The starting design was an antibody Fv against a CMP/dCMP-type deaminase domain-containing protein from the Parcubacteria group, with both chains converging on one target loop.

Target: MLNLIKEAQNIIEQHYVKGKHSVGAAIRTKSGKIYTGISINSQKVDLCSEWLAVGQALLAGDREIEMIVAVKRHEDGTFEIYPPCGLCRELYVTYCPEAQIILSEIKTSKAIDLLPSAWKKI

Starting Fv: VH: DVKLQESGGGLVQPGGSLKLSCAASGFNLNKHAMSWVRQTPEKRLEWVAYISSYAEGTYYPDTVKGRFTISRDNAKNTLYLQMNSLKEDTAMYYCARLPSLVTPLYDENVWGAGTTVTVSS VL: DIQMTQSPSSLSASLGGKVTITCKASQDILQALAWYQHKPGKGPRLLIHYASILQPGIPSRFSGSGSGRDYSFSISNLEPEDIATYYCLQFFNMWTFGGGTKLEIK

The two are predicted to dock like this:
């Protein structure tokens, strides 16, 4: 199976714009399909790339997400795995709690373990 | 050609310390994650240290955490393993580029030939 | 921690034959598994990456397969140079080697 991290790197390398798009995400579903996203940074808000990737999978009706990674492309062209921010962790708890999240070069975690005691709607 | 050469092994008493070196040639050490792996007398392979391409990213298994420190000197293109409070650590020590989720490159599977550390009373 | 159970611990086979070695992970590792050959006096040599991807310069008689928790490695048309110890390595979360399989050719 292909390297999901390389897919995230490729998508942000293709779309990198300083100050606007610097993080790429890739998800793989149990169907074997890969969905990607990029961050959208604006004057007052930065939207995480993971939301776009999950959003595309949901739009395709492909809801069983198995693995997720996000990668920062730095100005110097180097890449860094980004752990999910708090908004992305809430996204995961709601939509893909059993997915495996790549946290760093050597660590993964199940998504539900990344936001303990999460608030829940009734 | 990519090459790794370990040195600094030897005989050491329990509770002692030893610092291993690994000289890299054919690539810039600072652009690649590096590992130390040991082979025990029982022929088991154990990962013992990892340093990312970023300065703050070092990782260790619980068996050596707090006793071993991986570091590198980018100017000398050399990787180090400082080993303290030695006890059941007799093994052949290798420096290596291991496969990982981050850099699954075919061409970067290099290991040194190893250096022996013997901890004896 | 991910445990790797490698079987068998030793094998004896004839030249020209075929052997199969297995590794079982304690959890799904999504094919993040490598196979190594180790000969005395040398560092281990990577044969198979991501469970099934043959490394450059490695003969096609080496192969790997598997998914989930269960992985297999095979050598066909055994040659004398294949005498070695073989290890699997999971790299999904940190690193864990299998216990090794010593291959002898009779």
């Amino acid at each position: 199976m292909l390297n999901l991290i390389k897919e995230a790197q490729n998508i942000i390398e293709q779309h990198y714009v300083k100050g606007k798009h610097s993080v790429g995400a890739a998800i793989r579903t149990k169907s074997g399909k890969i969905y990607t996203g990029i961050s959208i940074n604006s004057q007052k808000v930065d939207l995480c790339s993971e939301w776009l990737a999950v959003g595309q999978a949901l739009l395709a009706g492909d809801r069983e997400i198995e693995m997720i990674v996000a990668v920062k492309r730095h100005e110097d062209g180097t890449f860094e795995i980004y752990p999910p921010c708090g908004l992305c962790r809430e996204l995961y708890v709601t939509y893909c709690p059993e997915a495996q999240i790549i946290l760093s070069e050597i660590k993964t975690s199940k998504a539900i373990d990344l936001l303990p005691s999460a608030w829940k709607k009734i | 050609d990519v090459k790794l050469q370990e040195s600094g092994g030897g005989l050491v008493q329990p509770g002692g310390s030893l610092k291993l070196s690994c000289a890299a040639s054919g690539f810039n050490l600072n652009k690649h994650a590096m590992s130390w792996v040991r082979q025990t007398p029982e022929k088991r392979l154990e990962w013992v240290a990892y340093i990312s391409s970023y300065a703050e990213g070092t990782y260790y298994p619980d068996t050596v955490k707090g006793r071993f420190t991986i570091s590198r000197d980018n100017a000398k293109n050399t990787l180090y393993l400082q080993m303290n409070s030695l006890k059941e650590d007799t093994a052949m020590y290798y420096c290596a580029r291991l496969p990982s989720l981050v850099t699954p490159l075919y061409d970067e599977n290099v290991w040194g030939a190893g250096t022996t550390v013997t901890v004896s009373s | 921690d991910i445990q790797m159970t490698q079987s068998p611990s030793s094998l004896s086979a004839s030249l020209g034959g075929k052997v199969t070695i297995t590794c079982k992970a304690s959890q799904d590792i999504l094919q993040a598994l490598a196979w190594y050959q180790h000969k005395p006096g040398k560092g281990p040599r990577l044969l198979i990456h991501y469970a099934s991807i043959l490394q450059p310069g490695i003969p096609s008689r080496f192969s790997g397969s598997g998914s989930g928790r269960d992985y297999s490695f095979s050598i066909s048309n055994l040659e004398p140079e294949d005498i070695a110890t073989y290890y699997c390595l999971q790299f999904f979360n940190m690193w864990t080697f299998g216990g090794g399989t010593k291959l002898e050719i009779k």

Binder residues carry H: (heavy) or L: (light) and are numbered sequentially along each chain, while unprefixed residues are the target's. H:Y50, H:Y59 and L:W95 surrounded I106, and H:Y50 hydrogen-bonded to E105. CDR-L3 bonded to the backbone of I106 and T108, and L:L30 and L:F92 lay against M67. All structures here, and all gains, losses and neutral effects, were computed rather than measured. Each variant was made from and compared with the reference, the best design so far.

The first variant, H:S53→G/H:P104→V, replaced a serine that grazed E105 and a proline with no lasting contact. It left the predicted hold on the target about as it was. H:V104 reached K6 and H:L101 shifted from I102 to M1 and E105, apparently an even trade. Neither substitution was kept.

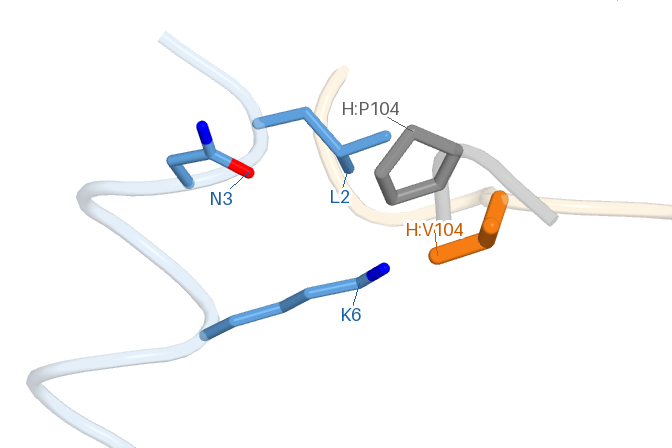
H:P104→V near L2, N3 and K6, with the old side chain gray, the new one orange and target residues blue. Dashes in these pictures mark polar contacts in a single prediction; only those that persist from model to model count as bonds in the text.

L:L30→R put a charge where a CDR-L1 leucine had rested on M67. This variant was predicted to bind far less strongly and was dropped. It had no reliable pose, so one can only suspect that a cation was a poor replacement for a hydrophobic contact.

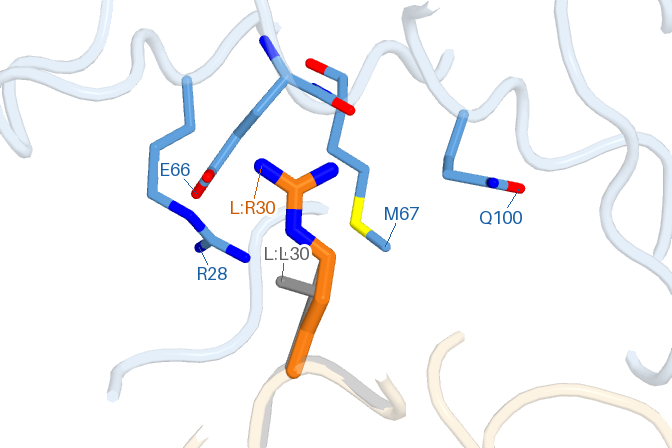
L:L30→R laid onto the earlier pose, beside R28, E66, M67 and Q100.

H:Y50→K/H:Y54→N/L:Y50→N replaced tyrosines that met E105 and I106, met F79 and E80, and brushed M1, respectively. The computed effect was to reduce binding. No dependable pose emerged, and although losing the ring beside I106 was a plausible cause, no substitution could be singled out.

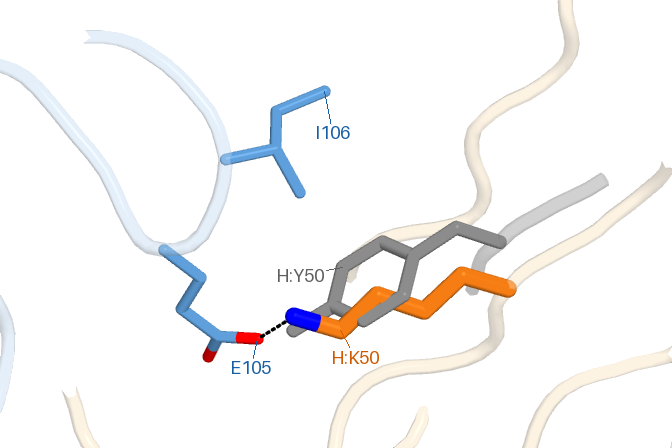
H:Y50→K beside E105 and I106.

L:M94→L altered a CDR-L3 residue that held I106 through a backbone-to-backbone hydrogen bond. Modelled engagement intensified, and this became the reference. Leucine kept the bond and added packing against I106 and K107, suggesting that its branched shape fitted the loop better than flexible methionine. H:L101 also moved from I102 to M1 and E105.

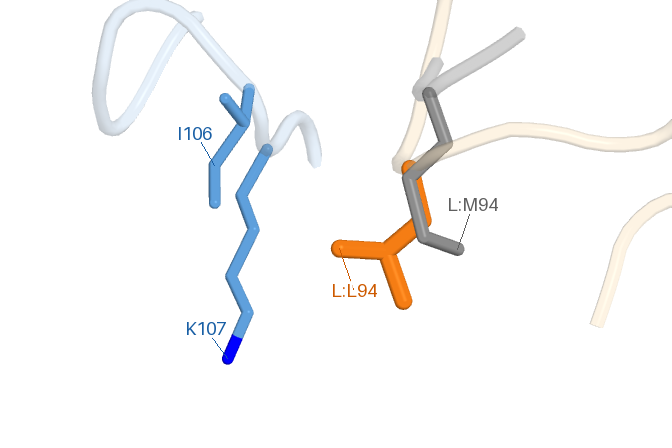
L:M94→L beside I106 and K107.

Next came H:Y54→R/L:A32→I/L:F92→L. By then H:Y54 had no stable contact, L:A32 only skimmed M1, and L:F92 covered M1, M67, Q100 and T108. The predicted hold tightened, and all three were carried forward. L:I32 took over M67, L:L92 retained Q100 and T108, and H:R54 just reached T78. Sharing the patch between two aliphatic side chains may have improved the fit, though none of the substitutions was tested alone.

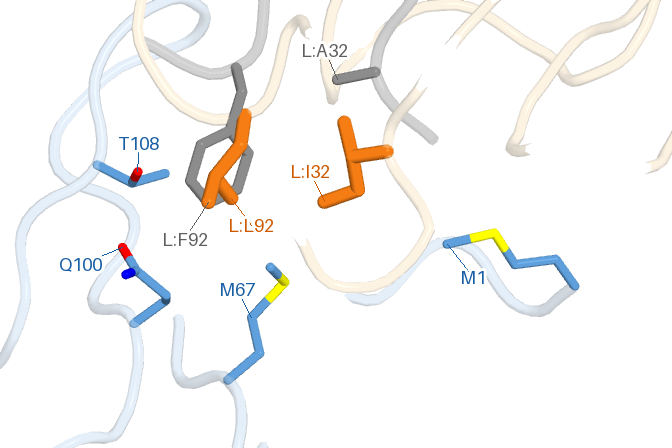
L:A32→I/L:F92→L with M1, M67, Q100 and T108.

H:R54→H exchanged the arginine at the edge of T78. The variant was expected to bind about as strongly, so arginine stayed. Histidine found no regular partner, which suggested that this position contributed little at that stage.

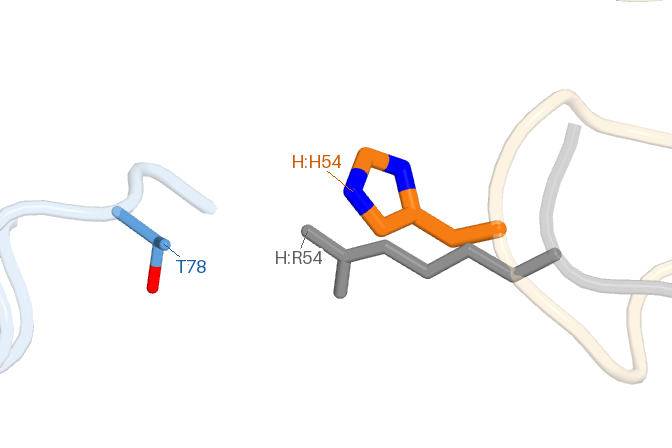
H:R54→H near T78.

H:S100→D/H:L105→I/L:I32→R changed a serine grazing E105, a leucine with no consistent contact and the isoleucine on M67. It did essentially nothing to predicted binding and was not adopted. H:D100 touched the loop only lightly, and H:I105 stayed free. L:R32 still lay on M67, presumably through its hydrocarbon stem, despite the like charge of R28 nearby.

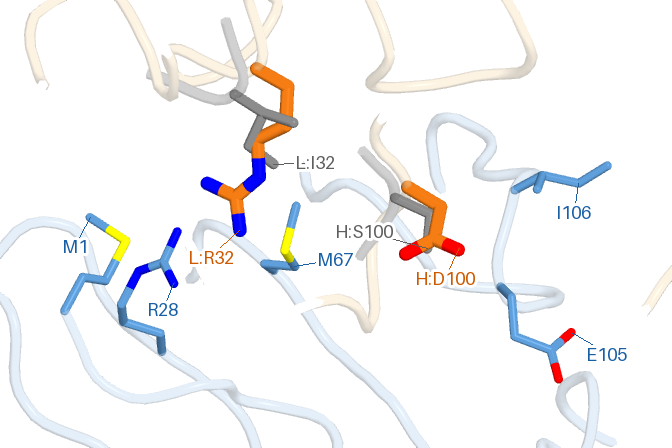
H:S100→D/L:I32→R with M1, R28, M67, E105 and I106.

In L:I32→A/L:N93→D, the old residues had covered M67 and hydrogen-bonded to the T108 backbone, respectively. Computed engagement waned. L:D93 kept that bond and gained a salt bridge to K107, but L:A32 fell short of M67. Exposed salt bridges often barely repay the cost of shedding water, so this one may not have offset the lost packing.

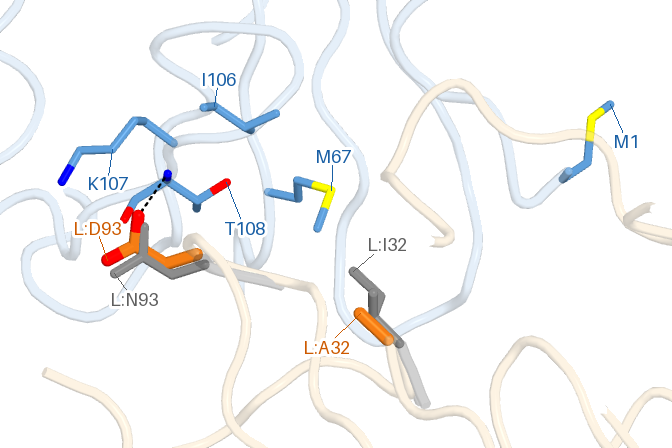
L:I32→A/L:N93→D with M1, M67, I106, K107 and T108.

H:A55→R/L:W95→Y replaced a CDR-H2 alanine that had no steady partner and the tryptophan against I106. It left the modelled hold tighter and became the reference. H:R55 lay along H74 and E80, formed a salt bridge with D76 and hydrogen-bonded to T78. L:Y95 stayed on I106, joined by H:W47, while H:S52 bonded to E105 and H:R54 to Q9. A long cation reaching an acidic patch was an attractive explanation, but the smaller ring may also have helped the loop settle.

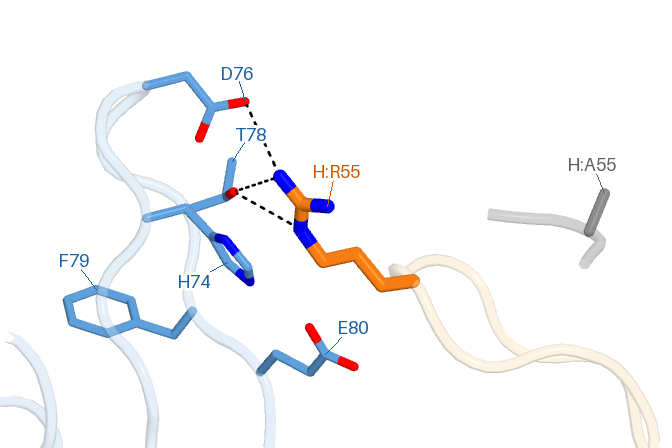
H:A55→R with H74, D76, T78, F79 and E80, the old binder laid onto the new pose.

H:S52→Q/L:I53→P/L:L92→Y changed the serine bonded to E105, an isoleucine without stable contacts and the leucine on Q100 and T108. The variant was predicted to bind far less strongly. It could not be placed with confidence, so crowding by the larger side chains and backbone strain from proline remained guesses.

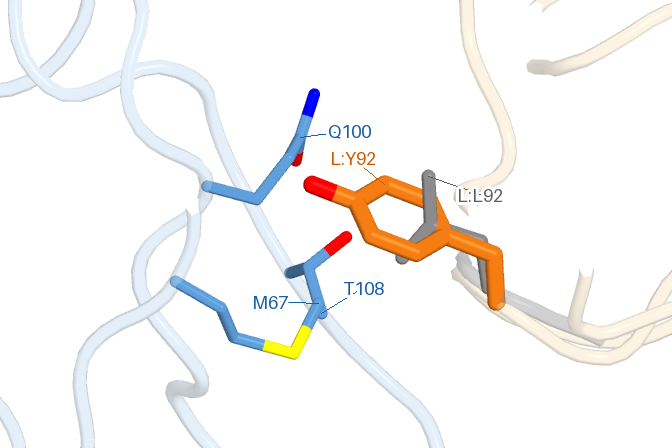
L:L92→Y laid onto the earlier pose, beside M67, Q100 and T108.

In H:V102→P/L:L30→R/L:L94→I, the valine had touched I5 and E105, L:L30 had touched Q100, and L:L94 had covered I106 and K107. The effect was to cut computed binding sharply. Proline lost E105, isoleucine kept only the backbone bond, and H:R55 lost H74 and D76. L:R30 still reached Q100, but its earlier result alone made it a suspect alongside the lost packing.

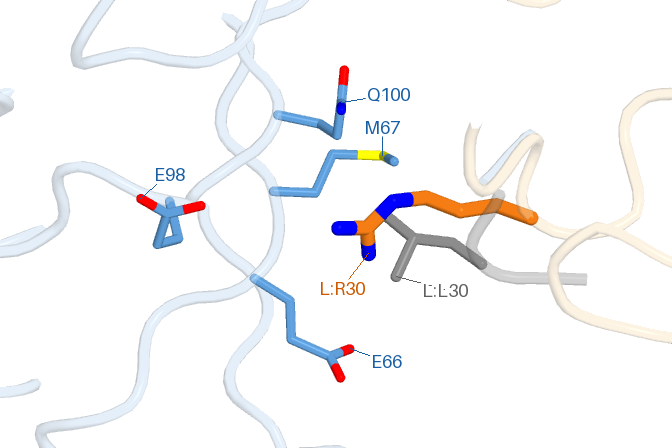
L:L30→R with E66, M67, E98 and Q100.

H:E56→G/H:S100→N/L:I32→A removed a glutamate that lay against S104 and bonded to the E105 backbone, despite their like charges. H:S100 had only brushed E105 and I106, and L:I32 by then only brushed M1 and M67. Predicted engagement weakened. H:N100 leaned on E105, but glycine and alanine made almost no contact, and those losses or a floppier CDR-H2 could have been responsible.

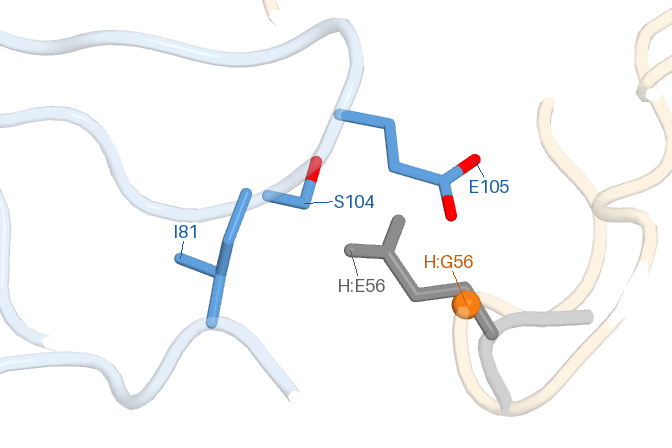
H:E56→G with I81, S104 and E105.

H:R55→T/L:L30→K replaced the arginine spanning H74, D76, T78 and E80, and the leucine on Q100. It left the predicted hold looser. Lysine stayed on Q100, but threonine lost the whole patch, and H:E56 lost its S104 contact and its bond to E105. That fitted a useful role for H:R55, although another cation at L:30 confounded the comparison.

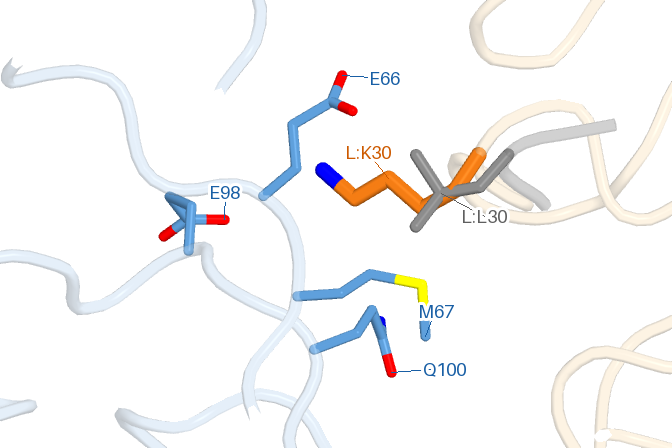
L:L30→K with E66, M67, E98 and Q100.

H:L101→A/H:V102→L altered CDR-H3 where leucine met I102 and valine met I5 and E105. The variant was expected to bind about as strongly and was not kept. H:A101 touched M1 and made backbone bonds with L2 and E105, while H:L102 preserved valine's contacts. A closer backbone approach may have compensated for the smaller side chain.

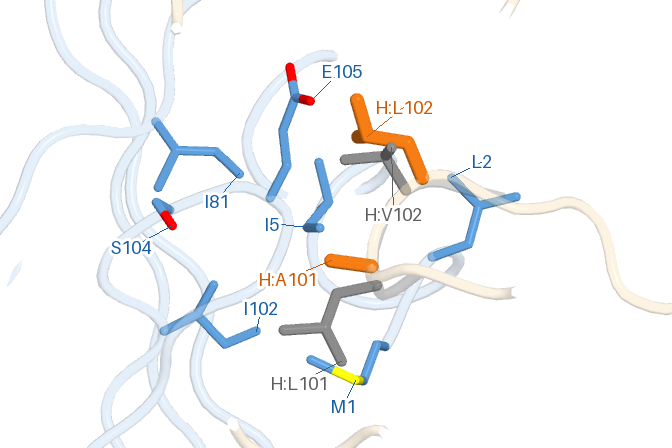
H:L101→A/H:V102→L with M1, L2, I5, I102 and E105.

H:S100→D/L:Y50→F/L:N93→E changed the serine skimming E105 and I106, the tyrosine on M1 and the asparagine bonded to T108. It greatly reduced modelled binding. Phenylalanine kept M1, and L:E93 kept the bond and added a salt bridge to K107. However, H:D100 sat against acidic E105, and H:R54 and H:E56 lost hydrogen bonds. Repulsion was possible, but H:D100 had been tolerated in an earlier combination, so the contacts did not fully explain the drop.

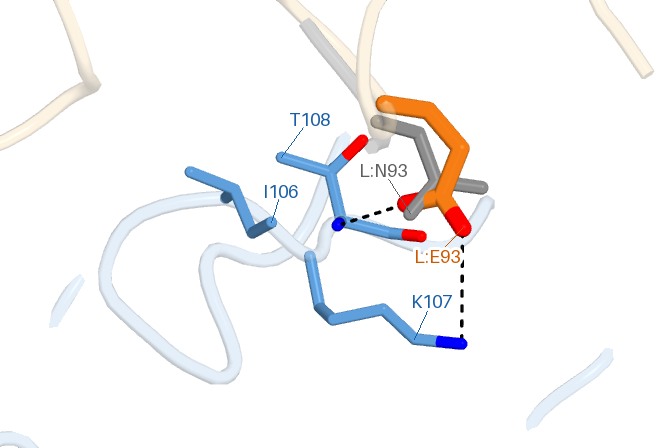
L:N93→E with I106, K107 and T108.

H:V102→L, on its own, enlarged the valine touching I5 and E105. Computed engagement persisted essentially unchanged, and valine stayed. Leucine kept I5, traded E105 for K6 and bonded through its backbone to N3, suggesting room for either aliphatic residue.

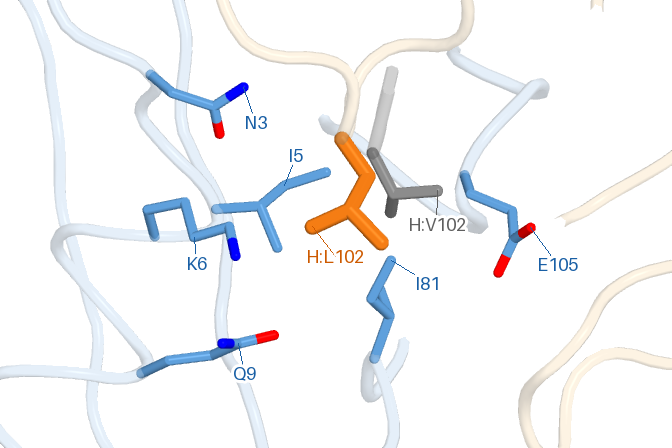
H:V102→L with N3, I5, K6, Q9, I81 and E105.

H:S100→N/L:L30→Y replaced the serine at the fringe of E105 and I106 and the leucine on Q100. It left the predicted hold about where it was, and the reference stood. Asparagine met E105 and tyrosine spread across E66, M67 and Q100. Meanwhile L:L92 lost Q100 and H:R54 lost Q9, perhaps cancelling any benefit.

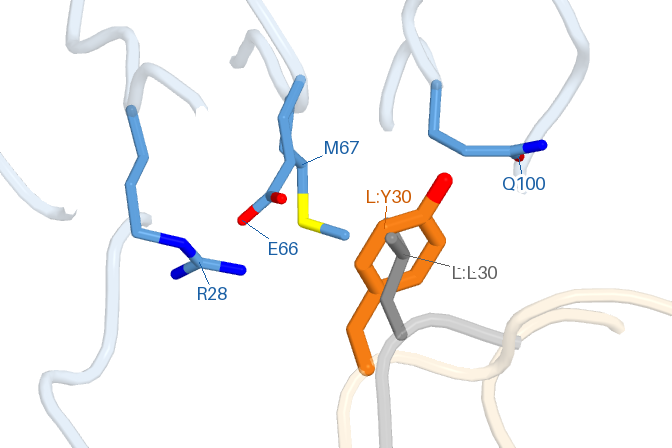
L:L30→Y with R28, E66, M67 and Q100.

The best design overall therefore carried H:Y54→R/H:A55→R/L:A32→I/L:F92→L/L:M94→L/L:W95→Y. It was predicted to bind far better than the starting Fv, with a confidently modelled interface.

Final Fv: VH: DVKLQESGGGLVQPGGSLKLSCAASGFNLNKHAMSWVRQTPEKRLEWVAYISSRREGTYYPDTVKGRFTISRDNAKNTLYLQMNSLKEDTAMYYCARLPSLVTPLYDENVWGAGTTVTVSS VL: DIQMTQSPSSLSASLGGKVTITCKASQDILQILAWYQHKPGKGPRLLIHYASILQPGIPSRFSGSGSGRDYSFSISNLEPEDIATYYCLQFLNLYTFGGGTKLEIK

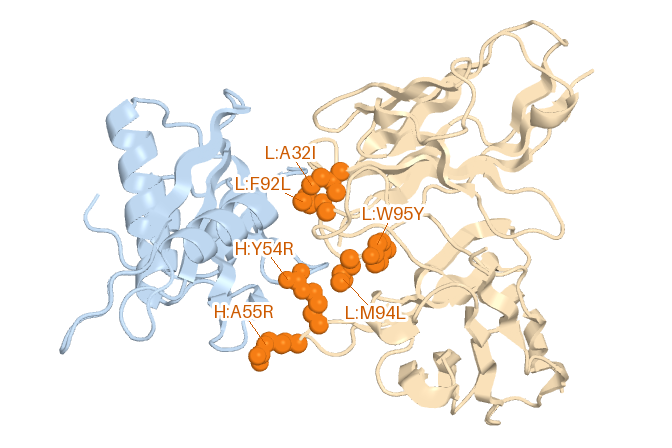
The whole final complex, with the target pale blue, the binder pale orange and side chains that differ from the start as orange spheres.

Against this target, the predictions favored enclosing I106 with aromatics (H:W47, H:Y50, H:Y59 and L:Y95) and with leucine at L:94, the only improving substitution tested alone. Around that core, they favored neutral hydrogen-bond donors for E105 at H:50 and H:52, glutamate at H:56 reaching the loop's backbone, and CDR-L3 bonds to I106 and T108. The preferred flanks had arginine at H:55 for the D76 and E80 patch, and aliphatic side chains at L:30, L:32 and L:92 near M67 and Q100. Several CDR-H3 substitutions merely rearranged contacts.

The clearest thing to avoid was arginine at L:30. On evidence from combinations only, the predictions also disfavored lysine at L:30 or H:50, acids at L:93 despite their salt bridge to K107, shorter residues at H:55, H:56 or L:32, extra bulk at H:52 or L:92, and new prolines in the loops.